Student: The target is a plasmid stabilization protein from Burkholderiales.

Target sequence: MSYKLFFLPEARQEWDGLDGSLRTLFKAALKKRLETPRLPGSQLRPPLVDCYKIKLRGVGYRLVYLVRDEATPPDIVVLVVGRRDGGIYEAAAEMLESGRNVDK

Starting minibinder: NTLKVNYEEAKKLAEKYLKEGWKLVQTFLDGKSAYFIFAKGKVRILAKVTDKEEAKKAFEELKKLGGAAEIID

Every structure and binding effect discussed here is inferred by computation, not observed.

For the first step, is binding tighter or looser with tyrosine in place of the binder's Leu46, which rests on target Ser21 and Thr24?

Tutor: Looser, by prediction, so the start remains the incumbent, our best design so far. No reliable bound structure emerges; the ring may be too bulky beside this target helix.

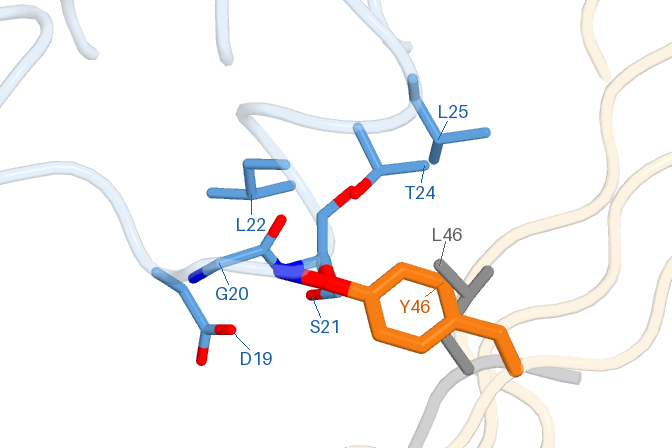
Tyrosine in place of Leu46 near target Ser21 and Thr24, with the old side chain gray, the new one orange and target residues blue. Here and below, any dashes link polar atoms that lie close in one sampled model; the text goes by what most predictions agree on, which may be fewer bonds.

Student: What happens to binding with lysine in place of Phe28 and aspartate in place of Glu70? Phe28 contacts target Leu25, Ala29 and Leu56; Glu70 forms a salt bridge with target Arg57.

Tutor: It is predicted to go down, and the binder's placement becomes uncertain. Charge on a nonpolar patch or a shorter reach to the arginine could be responsible.

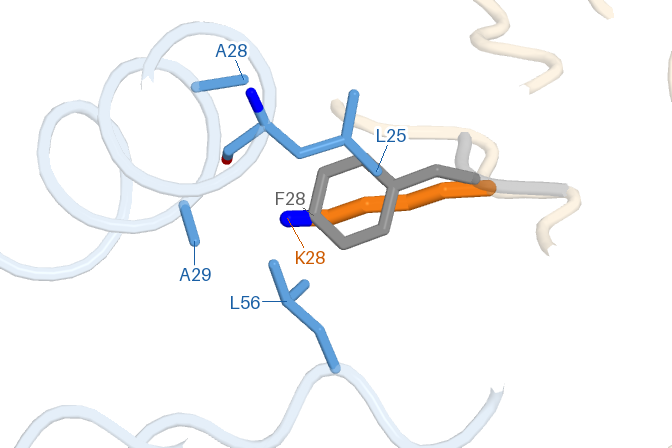
Lysine in place of Phe28, overlaid on the earlier pose beside target Leu25, Ala29 and Leu56.

Student: Binder Ile37 touches target Ser21 and Leu25, and binder Ile72 touches target Ala29 and Lys32. Tell me whether leucine in place of Ile37, with glutamate in place of Ile72, binds better or worse.

Tutor: Better in the model, making this the incumbent. Leu37 keeps target Leu25, while Glu72 only grazes the target. Binder Gln26 gains contact with target Leu56 and a hydrogen bond to target Arg57's backbone, though some packing elsewhere is lost. The binder may sit more favorably, but neither mutation earns separate credit.

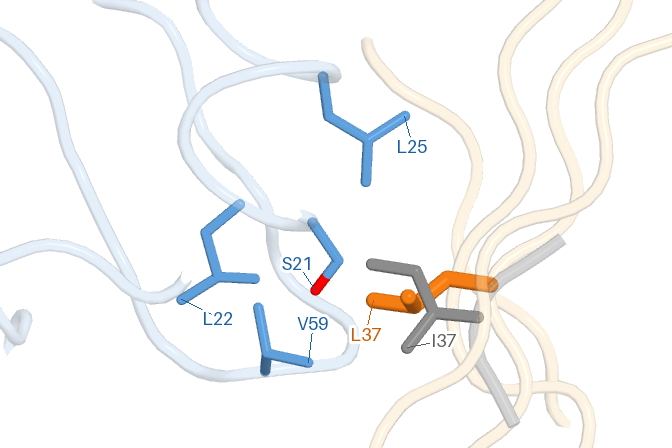
Leucine in place of Ile37, near target Ser21 and Leu25.

Student: Any binding penalty from glutamine in place of Val25 and histidine in place of Leu46? Val25 skims target Gly58 and Val59; Leu46 lies against target Ser21, Thr24 and Leu25.

Tutor: Yes, a large predicted penalty, with no dependable complex to inspect. Both mutations add polarity where nonpolar side chains probably fit better.

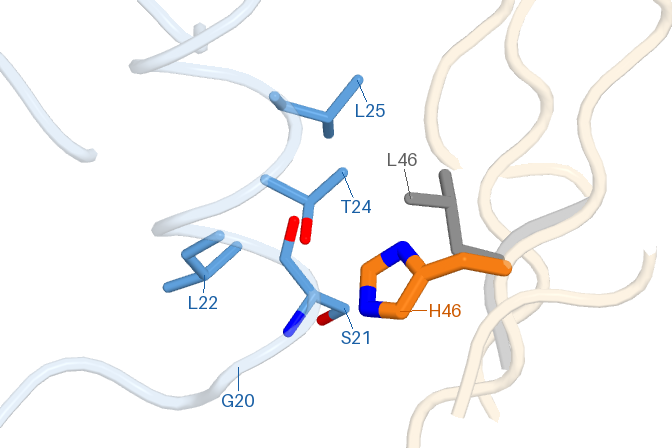
Histidine in place of Leu46, overlaid on the earlier pose beside target Ser21, Thr24 and Leu25.

Student: Would isoleucine in place of Phe28, methionine in place of Leu37 and proline in place of Ala69 strengthen the grip? Phe28 now meets target Ala28 and Ala29, Leu37 meets target Leu25, and Ala69 brushes target Arg57.

Tutor: No, the modelled grip weakens. Ile28 shifts to target Leu25, Met37 adds target Ser21, and Pro69 makes no lasting contact. Proline may disturb its strand, but the contacts single out no cause.

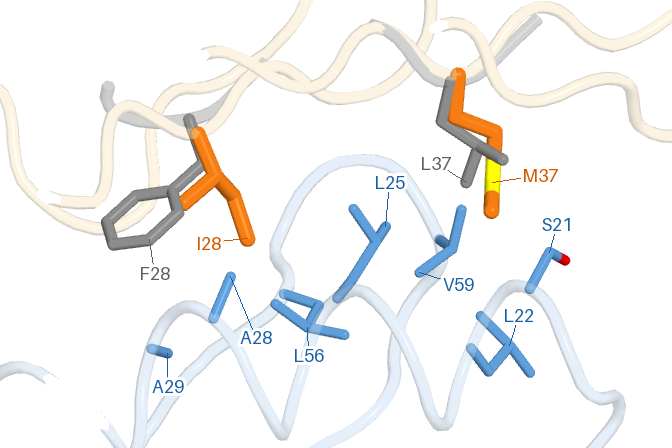
Isoleucine in place of Phe28 and methionine in place of Leu37, near target Ser21, Leu25 and Ala29.

Student: Would weaker binding be expected with arginine alone in place of Phe28, which covers those two target alanines?

Tutor: Yes, far weaker binding is predicted, with no trustworthy pose. As with lysine, charge seems unsuited to this nonpolar helix face.

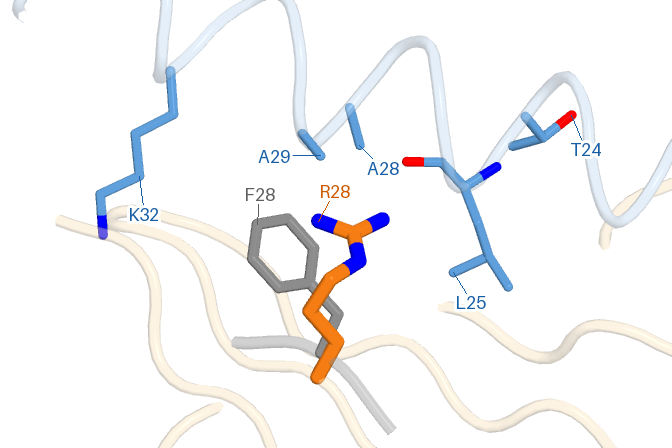
Arginine in place of Phe28, overlaid on the earlier pose beside target Ala28 and Ala29.

Student: Binder Arg44 forms a salt bridge with target Asp19 and touches target Leu22. Tighter or looser with phenylalanine in place of Arg44?

Tutor: Tighter, as computed, and this becomes the incumbent. The ring lies against target Asp19, Leu22 and Val59, and binder Val25 also settles onto that valine. Burying nonpolar surface probably outweighs the lost salt bridge.

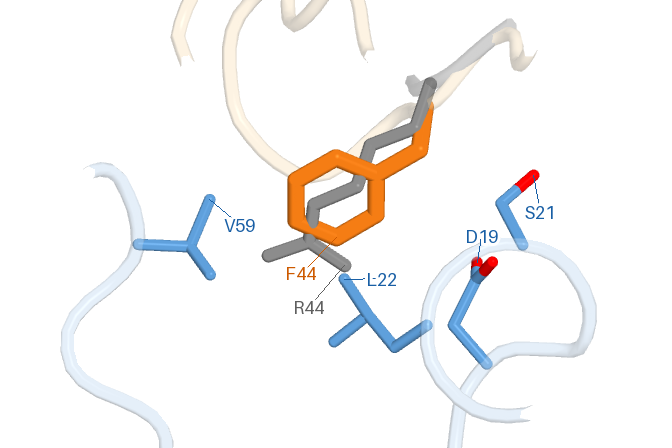
Phenylalanine in place of Arg44, near target Asp19, Leu22 and Val59.

Student: What happens with tryptophan in place of Leu46, which sits on target Ser21 and Thr24?

Tutor: Predicted binding drops sharply, and no convincing complex forms. As with tyrosine, there is probably too little room.

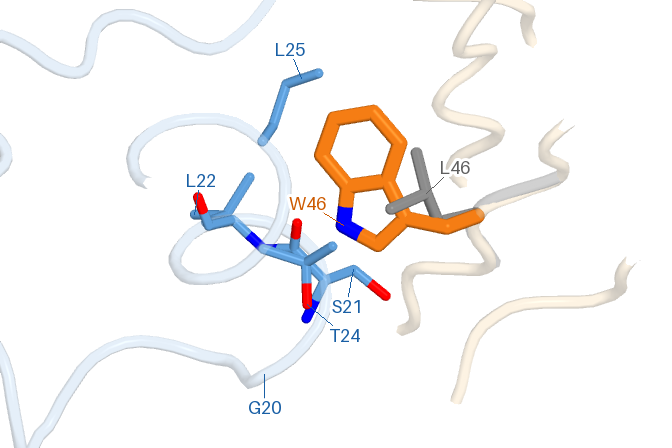
Tryptophan in place of Leu46, overlaid on the earlier pose beside target Ser21 and Thr24.

Student: Binder Val25 contacts target Gly58 and Val59; binder Tyr35 contacts target Leu25 and Ala28. Tell me whether leucine in place of Val25, with tryptophan in place of Tyr35, does better or worse than the incumbent.

Tutor: Worse, by prediction. Both positions keep their partners and Trp35 adds target Thr24, so the contacts don't explain the loss.

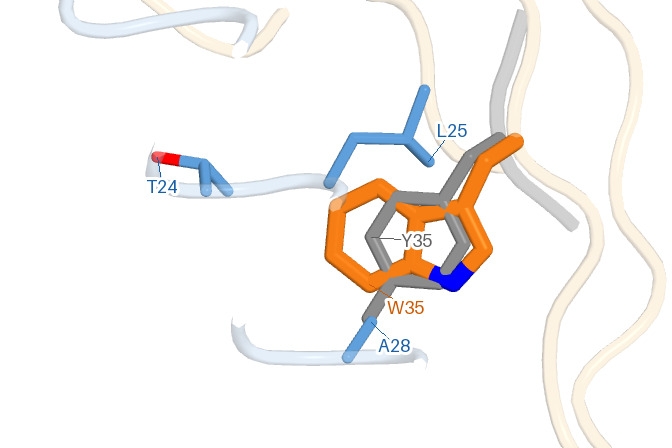
Tryptophan in place of Tyr35, near target Thr24, Leu25 and Ala28.

Student: Any penalty from isoleucine in place of Phe28 and alanine in place of Leu29? Phe28 covers target Ala28 and Ala29, while Leu29 hardly reaches target Lys32.

Tutor: Yes, a heavy computed penalty. Ile28 moves to target Leu25, and the new alanine remains peripheral. Binder Ile71 loses target Ala29, and binder Lys32 approaches target Lys31, so lost packing and charge repulsion may both contribute.

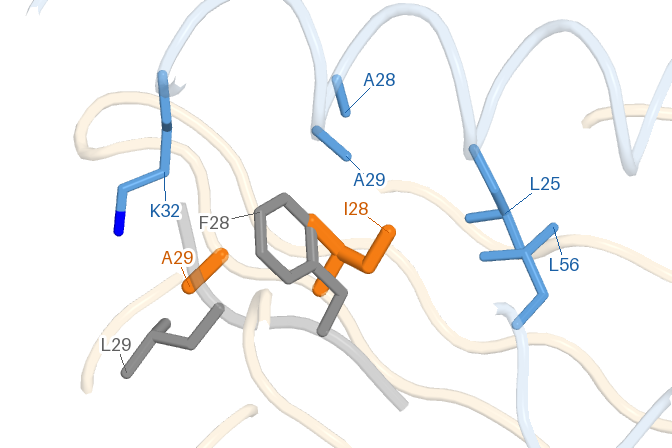
Isoleucine in place of Phe28 and alanine in place of Leu29, near target Leu25, Ala29 and Lys32.

Student: Would phenylalanine in place of Leu46 and alanine in place of Glu72 strengthen the grip? Leu46 touches target Ser21 and Thr24; Glu72 now has a backbone hydrogen bond to target Arg33 and a salt bridge with target Arg57.

Tutor: No, the expected grip is much weaker, and the pose is unresolved. Another ring at binder position 46 is suspect, though losing the salt bridge could matter too.

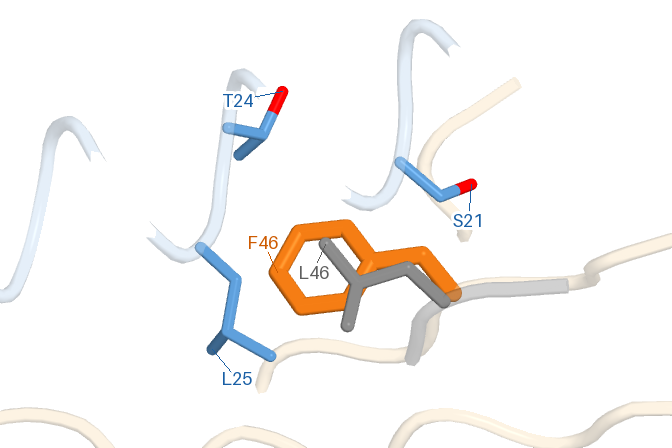
Phenylalanine in place of Leu46, overlaid on the earlier pose beside target Ser21 and Thr24.

Student: Would weaker binding be predicted with leucine in place of Tyr35 and asparagine in place of Leu46? Between them, the old residues cover target Ser21, Thr24, Leu25 and Ala28.

Tutor: Yes, much weaker binding is expected. Leu35 touches target Thr24 and Leu25 but loses target Ala28, while Asn46 hydrogen-bonds to target Ser21's backbone. That bond apparently cannot repay the reduced nonpolar coverage.

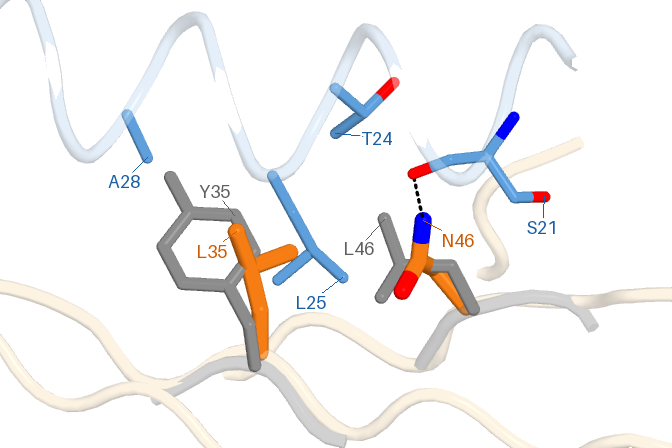
Asparagine in place of Leu46 and leucine in place of Tyr35, near target Ser21, Thr24 and Leu25.

Student: Tighter or looser with isoleucine in place of Thr2, lysine in place of Val25 and isoleucine in place of Gln26? Thr2 grazes target Thr24, and Val25 meets target Gly58 and Val59. Gln26 touches target Leu25 and Leu56 and hydrogen-bonds to the backbone of target Arg57 and Gly58.

Tutor: Far looser in the model. Ile2 and Lys25 only skim the target, and Ile26 holds no consistent contact. Isoleucine's side chain cannot make glutamine's hydrogen bonds, which plausibly explains part of the loss.

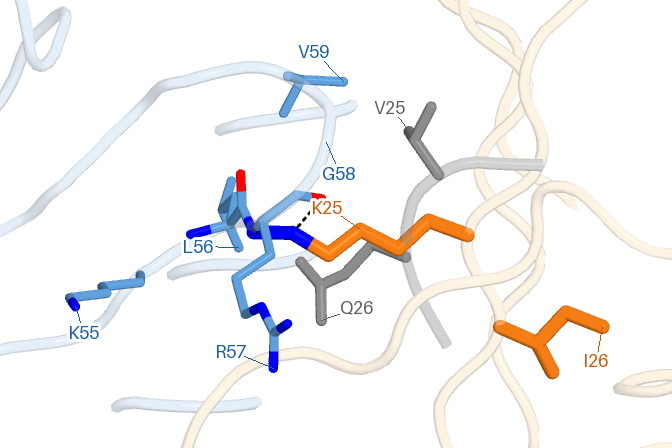
Isoleucine in place of Gln26 and lysine in place of Val25, with the old binder overlaid on the new pose near target Arg57, Gly58 and Val59.

Student: What happens with leucine in place of Phe28 and asparagine in place of Ala68? Phe28 rests on target Ala28 and Ala29; Ala68 has no regular partner.

Tutor: Predicted binding goes up, and both mutations join the incumbent. Leu28 meets target Leu25, Asn68 reaches target Arg57 and Gly58, and binder Glu70 pairs with that arginine, although binder Ala69 and Ile71 lose contacts. The added reach to the target loop may help. Touching target Leu25 is evidently not enough, since the Ile28 variants do that too.

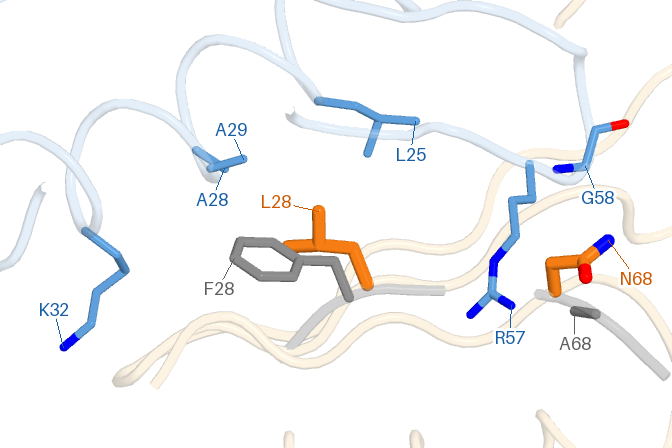
Leucine in place of Phe28 and asparagine in place of Ala68, near target Leu25, Arg57 and Gly58.

Student: Tell me whether binding is better or worse with threonine in place of Val25, histidine in place of Leu37 and aspartate in place of Glu70. The old residues engage target Val59, Leu25 and Arg57, respectively.

Tutor: Far worse, as computed, with no credible bound arrangement. Polar groups facing nonpolar partners may be costly, as may the shorter acid.

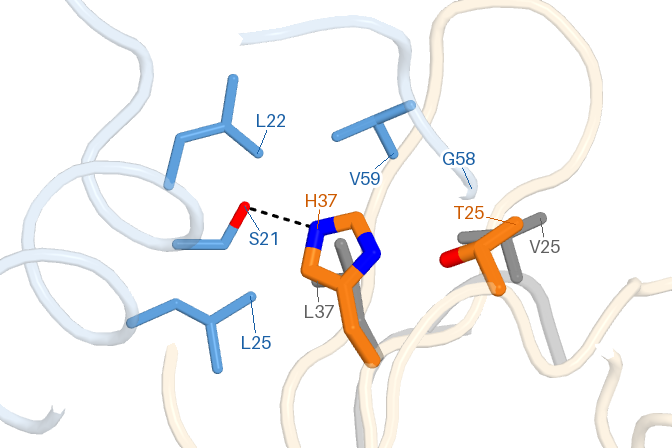
Histidine in place of Leu37 and threonine in place of Val25, near target Leu25 and Val59.

Student: Any penalty from tryptophan in place of Asn68, isoleucine in place of Glu72 and leucine in place of Asp73? Asn68 contacts target Arg57 and Gly58. Glu72 touches target Ala29 and Lys32 and forms a salt bridge with target Arg33, while Asp73 brushes target Lys32.

Tutor: None; it's a predicted bonus, and all three carry forward. Trp68 lies on target Arg57 and Gly58, Ile72 covers target Ala28 and Ala29, and Leu73 stays marginal. A broad ring against arginine and a nonpolar side chain against alanines are both plausible gains, but their effects can't be separated.

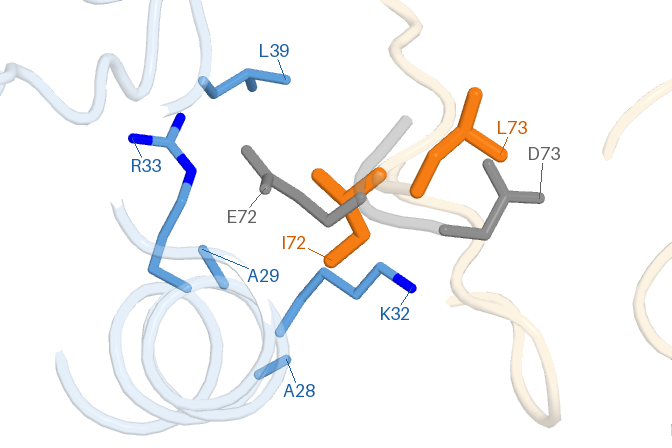
Isoleucine in place of Glu72 and leucine in place of Asp73, near target Ala28, Ala29 and Lys32.

Student: Would glutamate in place of Asn1, isoleucine in place of Gln26 and arginine in place of Phe44 strengthen the grip? Asn1 grazes target Ser21, Gln26 bonds to the backbone of target Arg57 and Gly58, and Phe44 covers target Asp19, Leu22 and Val59.

Tutor: No, the modelled grip weakens greatly. Glu1 has no stable partner, and Ile26 touches target Leu25, Gly58 and Val59 without hydrogen bonds. Arg44 regains its salt bridge with target Asp19 but loses target Val59, and binder Leu28 and Trp68 also lose contacts. The missing hydrogen bonds and ring probably both matter.

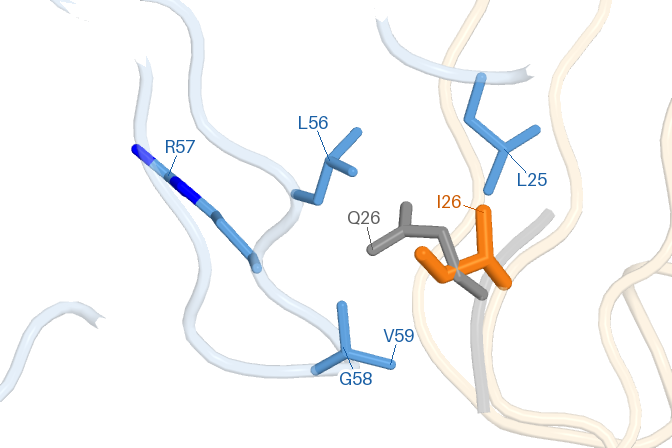
Isoleucine in place of Gln26, near target Leu25, Arg57, Gly58 and Val59.

Student: Which design ranks best overall?

Tutor: The incumbent, predicted to bind far better than the start, with a confidently modelled interface. It carries Leu28, Leu37, Phe44, Trp68 and Leu73, with position 72 back at isoleucine.

Its sequence: NTLKVNYEEAKKLAEKYLKEGWKLVQTLLDGKSAYFLFAKGKVFILAKVTDKEEAKKAFEELKKLGGWAEIIL

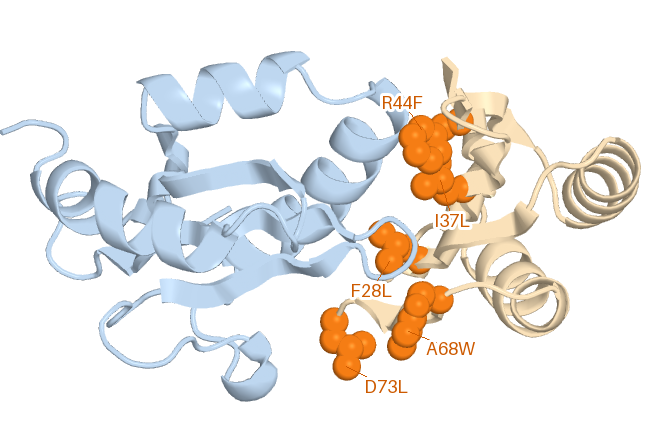
The final complex, with the target pale blue, the binder pale orange and side chains that differ from the start as orange spheres.

Student: What does this target want from a binder?

Tutor: The predictions favor a mostly nonpolar sheet against the target helix. Binder Leu28, Tyr35, Leu37 and Leu46 gather around target Leu25, while binder Ile72 covers target Ala28 and Ala29. Binder position 44, facing target Leu22 and Val59, prefers phenylalanine to arginine, the only gain traced to a single mutation. At the target's Arg57 and Gly58 loop, the predictions favor binder Gln26 for hydrogen bonds to the backbone, with Trp68 packed alongside.

They disfavor rings or polar residues at binder position 46 and positive charge at 28. On the evidence of combined mutations only, they also disfavor polar residues at binder positions 25 and 37 and isoleucine at 26 or 28.